# Fitting a minibinder to the surface of YbeY

The binder covers a surface of endoribonuclease YbeY, from Paenarthrobacter aurescens, where a helix bearing leucines and charged side chains lies beside several strands and their loops. It is a 73-residue minibinder that meets this patch with a helix, strands and a tail of its own. All structures and binding effects here come from calculation, not experiment.

Target sequence: MSIEVNNESGVVVDEAQLVTLSRFIFERLYIHPQAELSILLVDEPAMEKLHIELMDEPGATDVLSVPMDELTPGTPEKPTPQGMLGDIAICPQVAEVQARNAGHPTQDEMLLLTTHGILHLLGFDHAEPEEKEEMFGLQRELLSEFLGKDAPMETMQ

Starting binder sequence: PPENVLRLSLTEYRILADELDAQNPNIRRRPREVVIDGLPYVRVATYDAAKGSPDDPEAILFSVLYPAFTKAR

Co-folded model of the target and the binder:
């Protein structure tokens, strides 16, 4: 209802799995079930255009996260209120290259980038070592639980 | 925020941007870092280059304001 995937990339992706993962993350982090998230899958030219227009940087990147209401994870006693988490743009063509280099399927990379993007929308970051350990630790935990196996290795630093 | 500053989702931004670009080949965008109430944002000005630079108010159609952007890394 509140989580949408729009695939303009020309690459076949299991979009339903991205939605299911996102709902799983919402539940585990006590996010309101009606909170809004938009996932946009774009090709390399479209991602480069966004990268230039929003950040003045050339080249397609793997993911851009654009927070809206700047929501944060809740607790069981105080779930995150309804609102707009924001948008995640992912380039599956870039994800495919990264997945190949890491030795896992493209869909695993899409799951990694989706999880990573959602955590950024919720205020996590990895600029400092303690932040990085917290964010990537949570990312691994969420993905391992979702997949029922060890999470794929993070592909970028 | 004064003037024509909007808070748009990425989807809304792209729809508006595509419509403007189709109508006017002189439309340009310029992101700039700004600080509002001590917090960092990026303001993306959409302007008509035929009317001036993004520093000229007459050239600006609107701006979109985004909090900090992140990459996967």
């Amino acid at each position: 209802m509140s989580i949408e995937v729009n695939n303009e990339s020309g690459v076949v992706v299991d979009e339903a799995q991205l939605v299911t993962l996102s709902r799983f993350i919402f539940e585990r982090l006590y996010i309101h079930p009606q909170a809004e998230l938009s996932i946009l899958l774009v090709d390399e030219p479209a991602m480069e255009k966004l990268h230039i227009e929003l950040m003045d940087e050339p080249g397609a990147t793997d993911v851009l996260s654009v927070p809206m209401d700047e929501l944060t994870p809740g607790t069981p006693e105080k779930p995150t209120p309804q609102g707009m988490l924001g948008d995640i743009a992912i380039c599956p063509q870039v994800a495919e290259v990264q997945a190949r280099n890491a030795g896992h399927p493209t869909q695993d990379e899409m799951l990694l980038l989706t999880t990573h993007g959602i955590l950024h929308l919720l205020g996590f970051d990895h600029a400092e070592p303690e932040e990085k350990e917290e964010m990537f630790g949570l990312q691994r935990e969420l993905l391992s639980e979702f997949l029922g196996k060890d999470a794929p290795m993070e592909t970028m630093q | 925020p004064p003037e024509n500053v909007l808070r748009l989702s990425l989807t809304e931004y792209r729809i508006l941007a595509d419509e403007l670009d189709a109508q006017n080949p002189n439309i340009r965008r310029r992101p700039r870092e700004v600080v509002i109430d001590g917090l960092p944002y990026v303001r993306v000005a959409t302007y008509d280059a035929a009317k001036g630079s993004p520093d000229d108010p007459e050239a600006i159609l609107f701006s979109v304001l985004y909090p900090a952007f992140t990459k996967a890394r």

At the start, the binder's L10 rests against target L50, while its Y13, P31, V44 and Y66 gather around target L54.

## 1. Positions 21 and 29

Does swapping D to Y at position 21 and R to N at position 29 reduce the binder's affinity?

Result: Yes, predicted affinity falls sharply. In the starting binder, D21 forms a salt bridge with target K49, and R29 forms another with target E53. The variant cannot be placed reliably on the target, so its contacts are unknown. Removing both charges may be the cause, though neither swap can be blamed alone. The starting design stays.

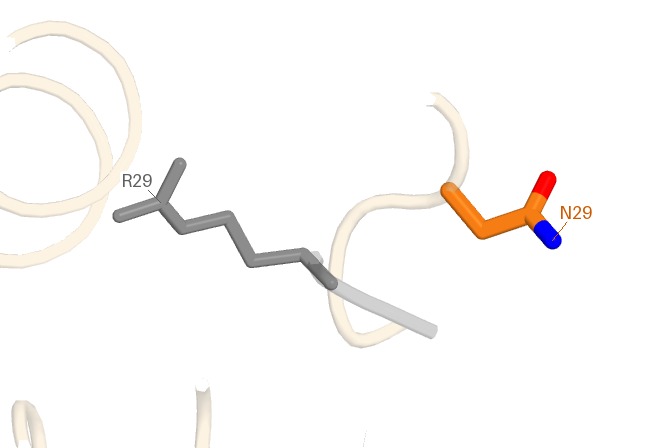
R to N at position 29, with the old binder overlaid on the new pose, the old side chain gray and the new one orange; target residues, blue in other close-ups, are too distant to appear. In every panel, a dashed line is a polar contact in that particular model; some don't hold up in repeat predictions, and the text doesn't count them.

## 2. Position 31

Does P to V at position 31 strengthen the binder's hold?

Result: No, modelled binding gets weaker. From the binder's first strand, P31 lies against target E53, L54 and D56. Valine keeps L54 and reaches target M55 but leaves the other two. Proline's compact ring may fit the end of this target helix better than a branched side chain does, and it is retained.

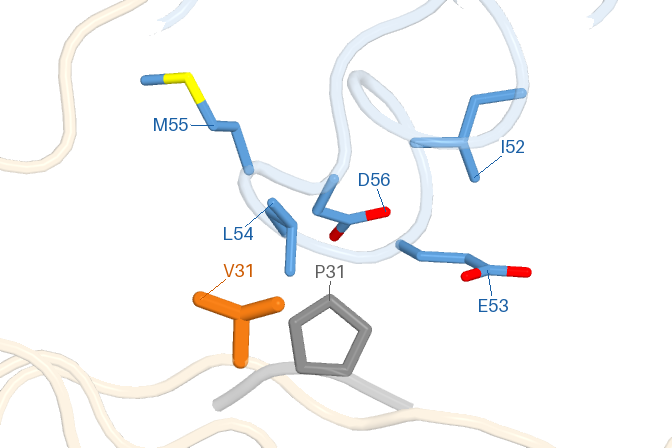
P to V at position 31, beside target residues I52 through D56.

## 3. Position 71

If a variant with K to N at position 71 were built, would it beat the best design so far?

Result: Probably not; the two are predicted to be even. In the binder's tail, K71 only grazes target M55, V63 and H120. Asparagine hydrogen-bonds to target H51 and leans on T61, while binder R73 loses a backbone hydrogen bond to target H126. The gains and losses may cancel, and the swap is set aside.

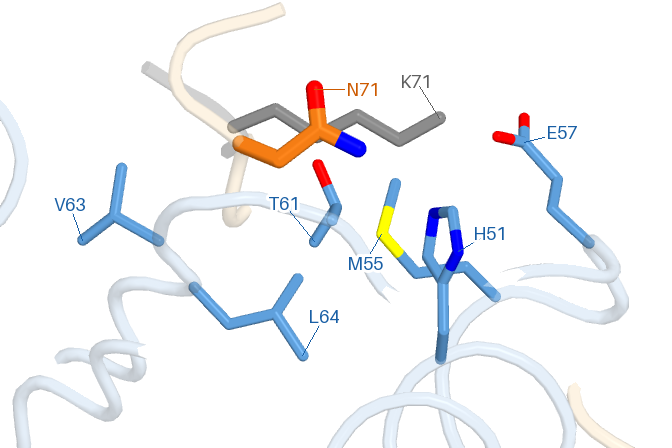
K to N at position 71, with target H51, M55, T61 and V63.

## 4. Position 70

Does T to I at position 70 lower affinity for the target?

Result: No, computed affinity rises. Binder T70 brushes target L64 and S65, and isoleucine only brushes S65, so direct contacts do not explain the gain. A nonpolar side chain may simply suit a tail lying near the target's hydrophobic residues. I70 is carried forward.

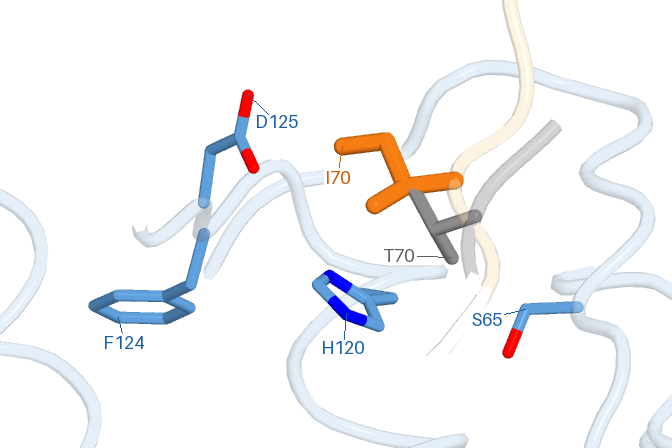
T to I at position 70, with target S65, H120, F124 and D125.

## 5. Positions 11 and 14

Do T to R at position 11 and R to L at position 14 tighten the binder's grip?

Result: Yes, binding is predicted to strengthen. On the binder's helix, T11 gives up a hydrogen bond to target D87. R11 stretches along target N6 and L40 and takes over the salt bridge to target E8 from binder R14. Meanwhile, L14 settles against target K49 and L50.

The charge pair thus survives while a nonpolar side chain meets the target's helix, a plausible source of the benefit. Neither swap is tested alone, and both join the best design so far.

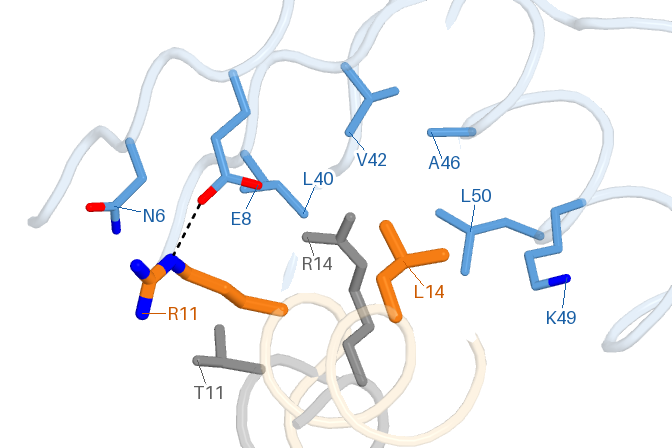
T to R at position 11 and R to L at position 14, with target N6, E8, L40, K49 and L50.

## 6. Positions 13 and 66

Would a variant with Y to F at both positions 13 and 66 outbind the best design so far?

Result: Probably not; it is expected to fall short, though with some doubt. Each swap removes a hydroxyl and keeps the ring. Binder F13 still touches target L50, E53 and L54 but cannot make tyrosine's hydrogen bond to E53. Binder F66 keeps target L54 and V66 but loses M68. Either loss could matter, and both tyrosines stay.

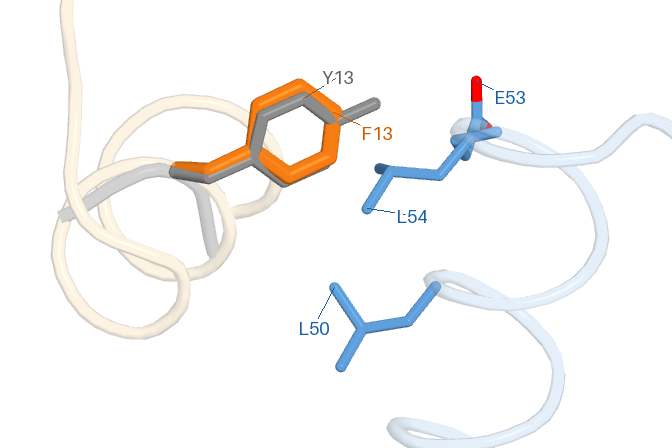
Y to F at position 13, with target L50, E53 and L54.

## 7. Position 30

Does R to K at position 30 reduce affinity?

Result: No, predicted affinity looks steady. Binder R30 hardly reaches target E53, whereas lysine forms a salt bridge with target D56. Surface charge pairs compete with water, which may be why this one brings no clear benefit. R30 remains.

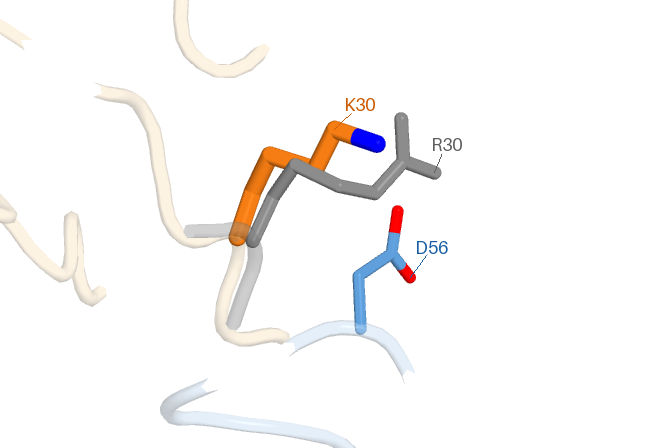
R to K at position 30, with target D56.

## 8. Position 72

Does A to F at position 72 help the binder hold on?

Result: No, computed binding weakens. Binder A72 sits against target M55 and T61. Phenylalanine lies elsewhere, among target V63, L113, H116, G117, H120 and M156, and other contacts shift, with binder L10 leaving target L50. The bulky ring may find room only by disturbing the wider fit. Alanine is kept.

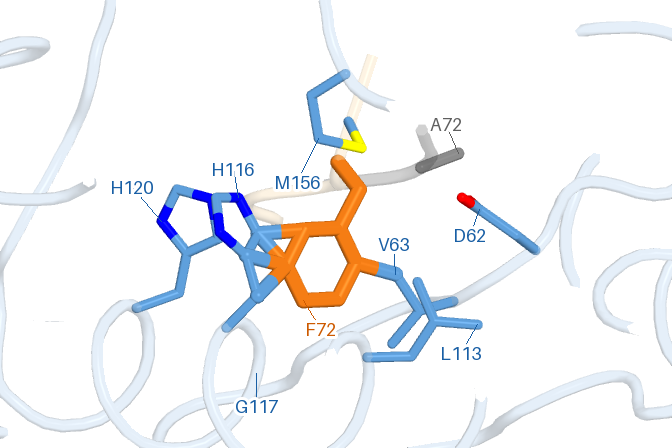
A to F at position 72, with the old binder overlaid on the new pose near target V63, L113, H116, H120 and M156.

## 9. Position 29

Suppose a variant with R to H at position 29 were made: would it beat the best design so far?

Result: Probably not; it is predicted to bind less well. Histidine still touches target E53 but loses arginine's salt bridge to it. Being shorter and mostly neutral, it also avoids placing a positive charge beside target K49, yet that relief apparently does not repay the loss. R29 stays.

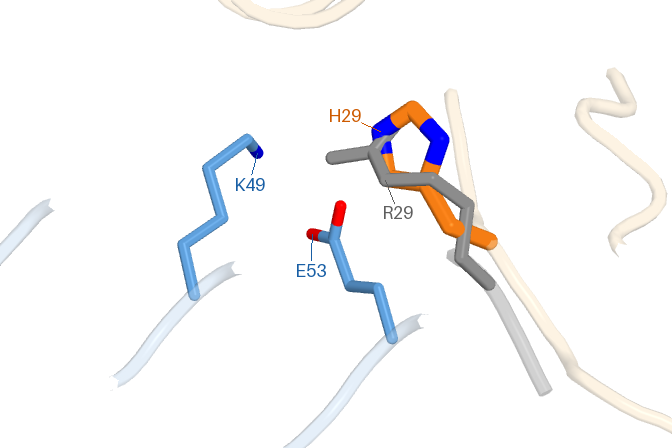
R to H at position 29, with target K49 and E53.

## 10. Position 42

Does V to W at position 42 cost the binder affinity?

Result: Yes, modelled affinity drops steeply. On the binder's second strand, both valine and tryptophan make only glancing contact with target L54. With tryptophan, however, binder Y66 and I70 both lose their packing against that leucine. The large ring may crowd its neighbours out of place, and the swap is dropped.

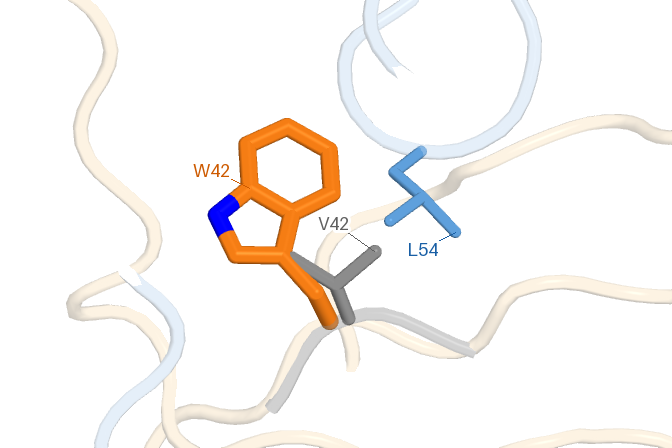
V to W at position 42, with target L54.

## 11. Positions 31 and 72

Do P to R at position 31 and A to G at position 72 strengthen binding?

Result: No, predicted binding stays roughly where it was. Binder R31 gives up proline's contacts with target E53 and D56, but lies against L54 and M55 and hydrogen-bonds to the L54 backbone. Binder G72 trades alanine's packing on target M55 and T61 for faint contacts. The new hydrogen bond, which valine's side chain cannot offer, may offset the losses, but the two swaps cannot be separated. Neither is kept.

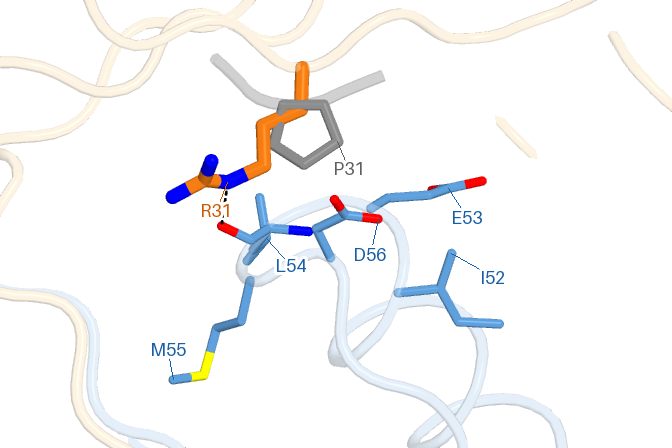
P to R at position 31, beside target residues I52 through D56.

## 12. Positions 13 and 72

Built with Y to F at position 13 and A to R at position 72, would the binder surpass the best design so far?

Result: Probably not; it is expected to bind more weakly. Binder F13 again lacks the hydrogen bond to target E53. Binder R72 replaces alanine's packing with a hydrogen bond to target H51 and a salt bridge to target E57. As with phenylalanine at 72, binder L10 leaves target L50. This suggests that bulk there is unwelcome, although F13 could also be responsible. Both swaps are discarded.

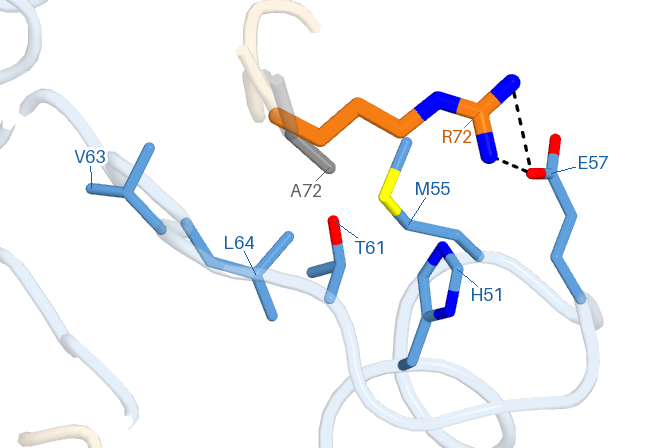
A to R at position 72, with target H51, M55, E57 and T61.

## 13. Position 62

Does F to Y at position 62 diminish affinity?

Result: No, computed affinity edges up slightly. This position on the binder's third strand has no lasting contact with the target in either form. Elsewhere, binder R73 gains contact with target D62, and binder Y66 loses target M68. These shifts do not clearly explain the small gain. Y62 is carried forward.

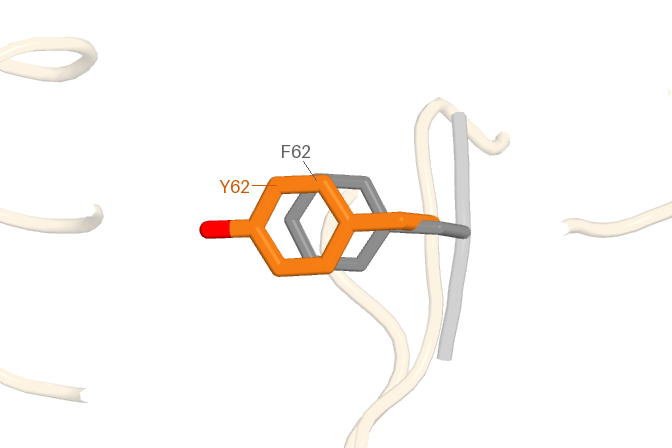
F to Y at position 62, with no target residue near enough to show.

## 14. Position 10

Does L to Y at position 10 give the binder a firmer hold?

Result: No, binding is predicted to be far weaker. Binder L10 nestles among target L50, V66 and D87. Tyrosine keeps the backbone hydrogen bond to D87 but leaves V66 and reaches target L40 and L54. Nearby, binder R11 loses its salt bridge to target E8, and binder Y13 loses target L50. The larger ring probably unsettles the helix, so L10 stays.

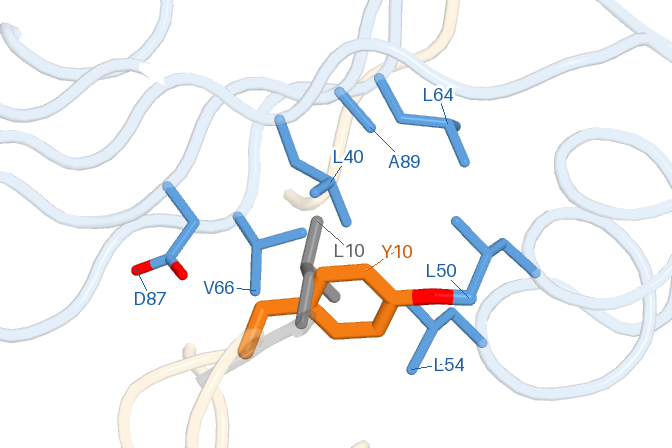
L to Y at position 10, with target L40, L50, L54, V66 and D87.

## What the target wants from a binder

The best design overall carries R11, L14, Y62 and I70, and is predicted to bind far better than the start.

Final binder sequence: PPENVLRLSLREYLILADELDAQNPNIRRRPREVVIDGLPYVRVATYDAAKGSPDDPEAILYSVLYPAFIKAR

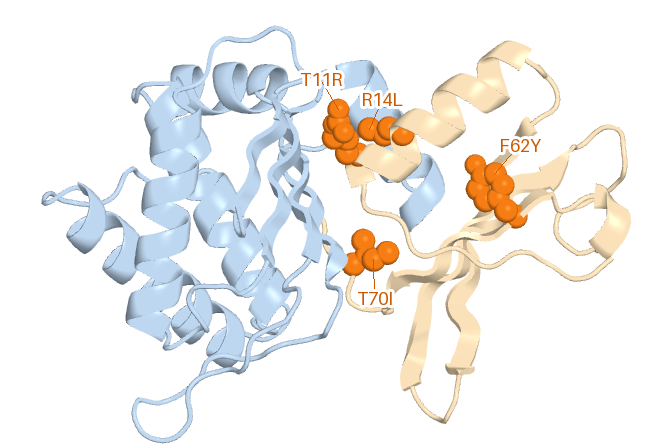
The final complex, with the target pale blue, the binder pale orange and the side chains that differ from the start as orange spheres.

The predictions favor a snug nonpolar cover over target L50, L54, M55 and V66. The binder supplies it through leucines at 10 and 14, proline at 31, valine at 44 and probably tyrosines at 13 and 66. Isoleucine at 70 joins them in the final model, lying against target L54, M55, L64 and V66.

Around that patch, the predictions favor complementary charges: binder R11 with target E8, binder D21 with target K49, and binder R29 with target E53. In the final tail, K71 also pairs with target D125, and R73 with target D62 and E109.

They argue against large rings at binder positions 10, 42 and 72, valine at 31, and removing the charge at 29. A new contact is best judged together with the packing it displaces.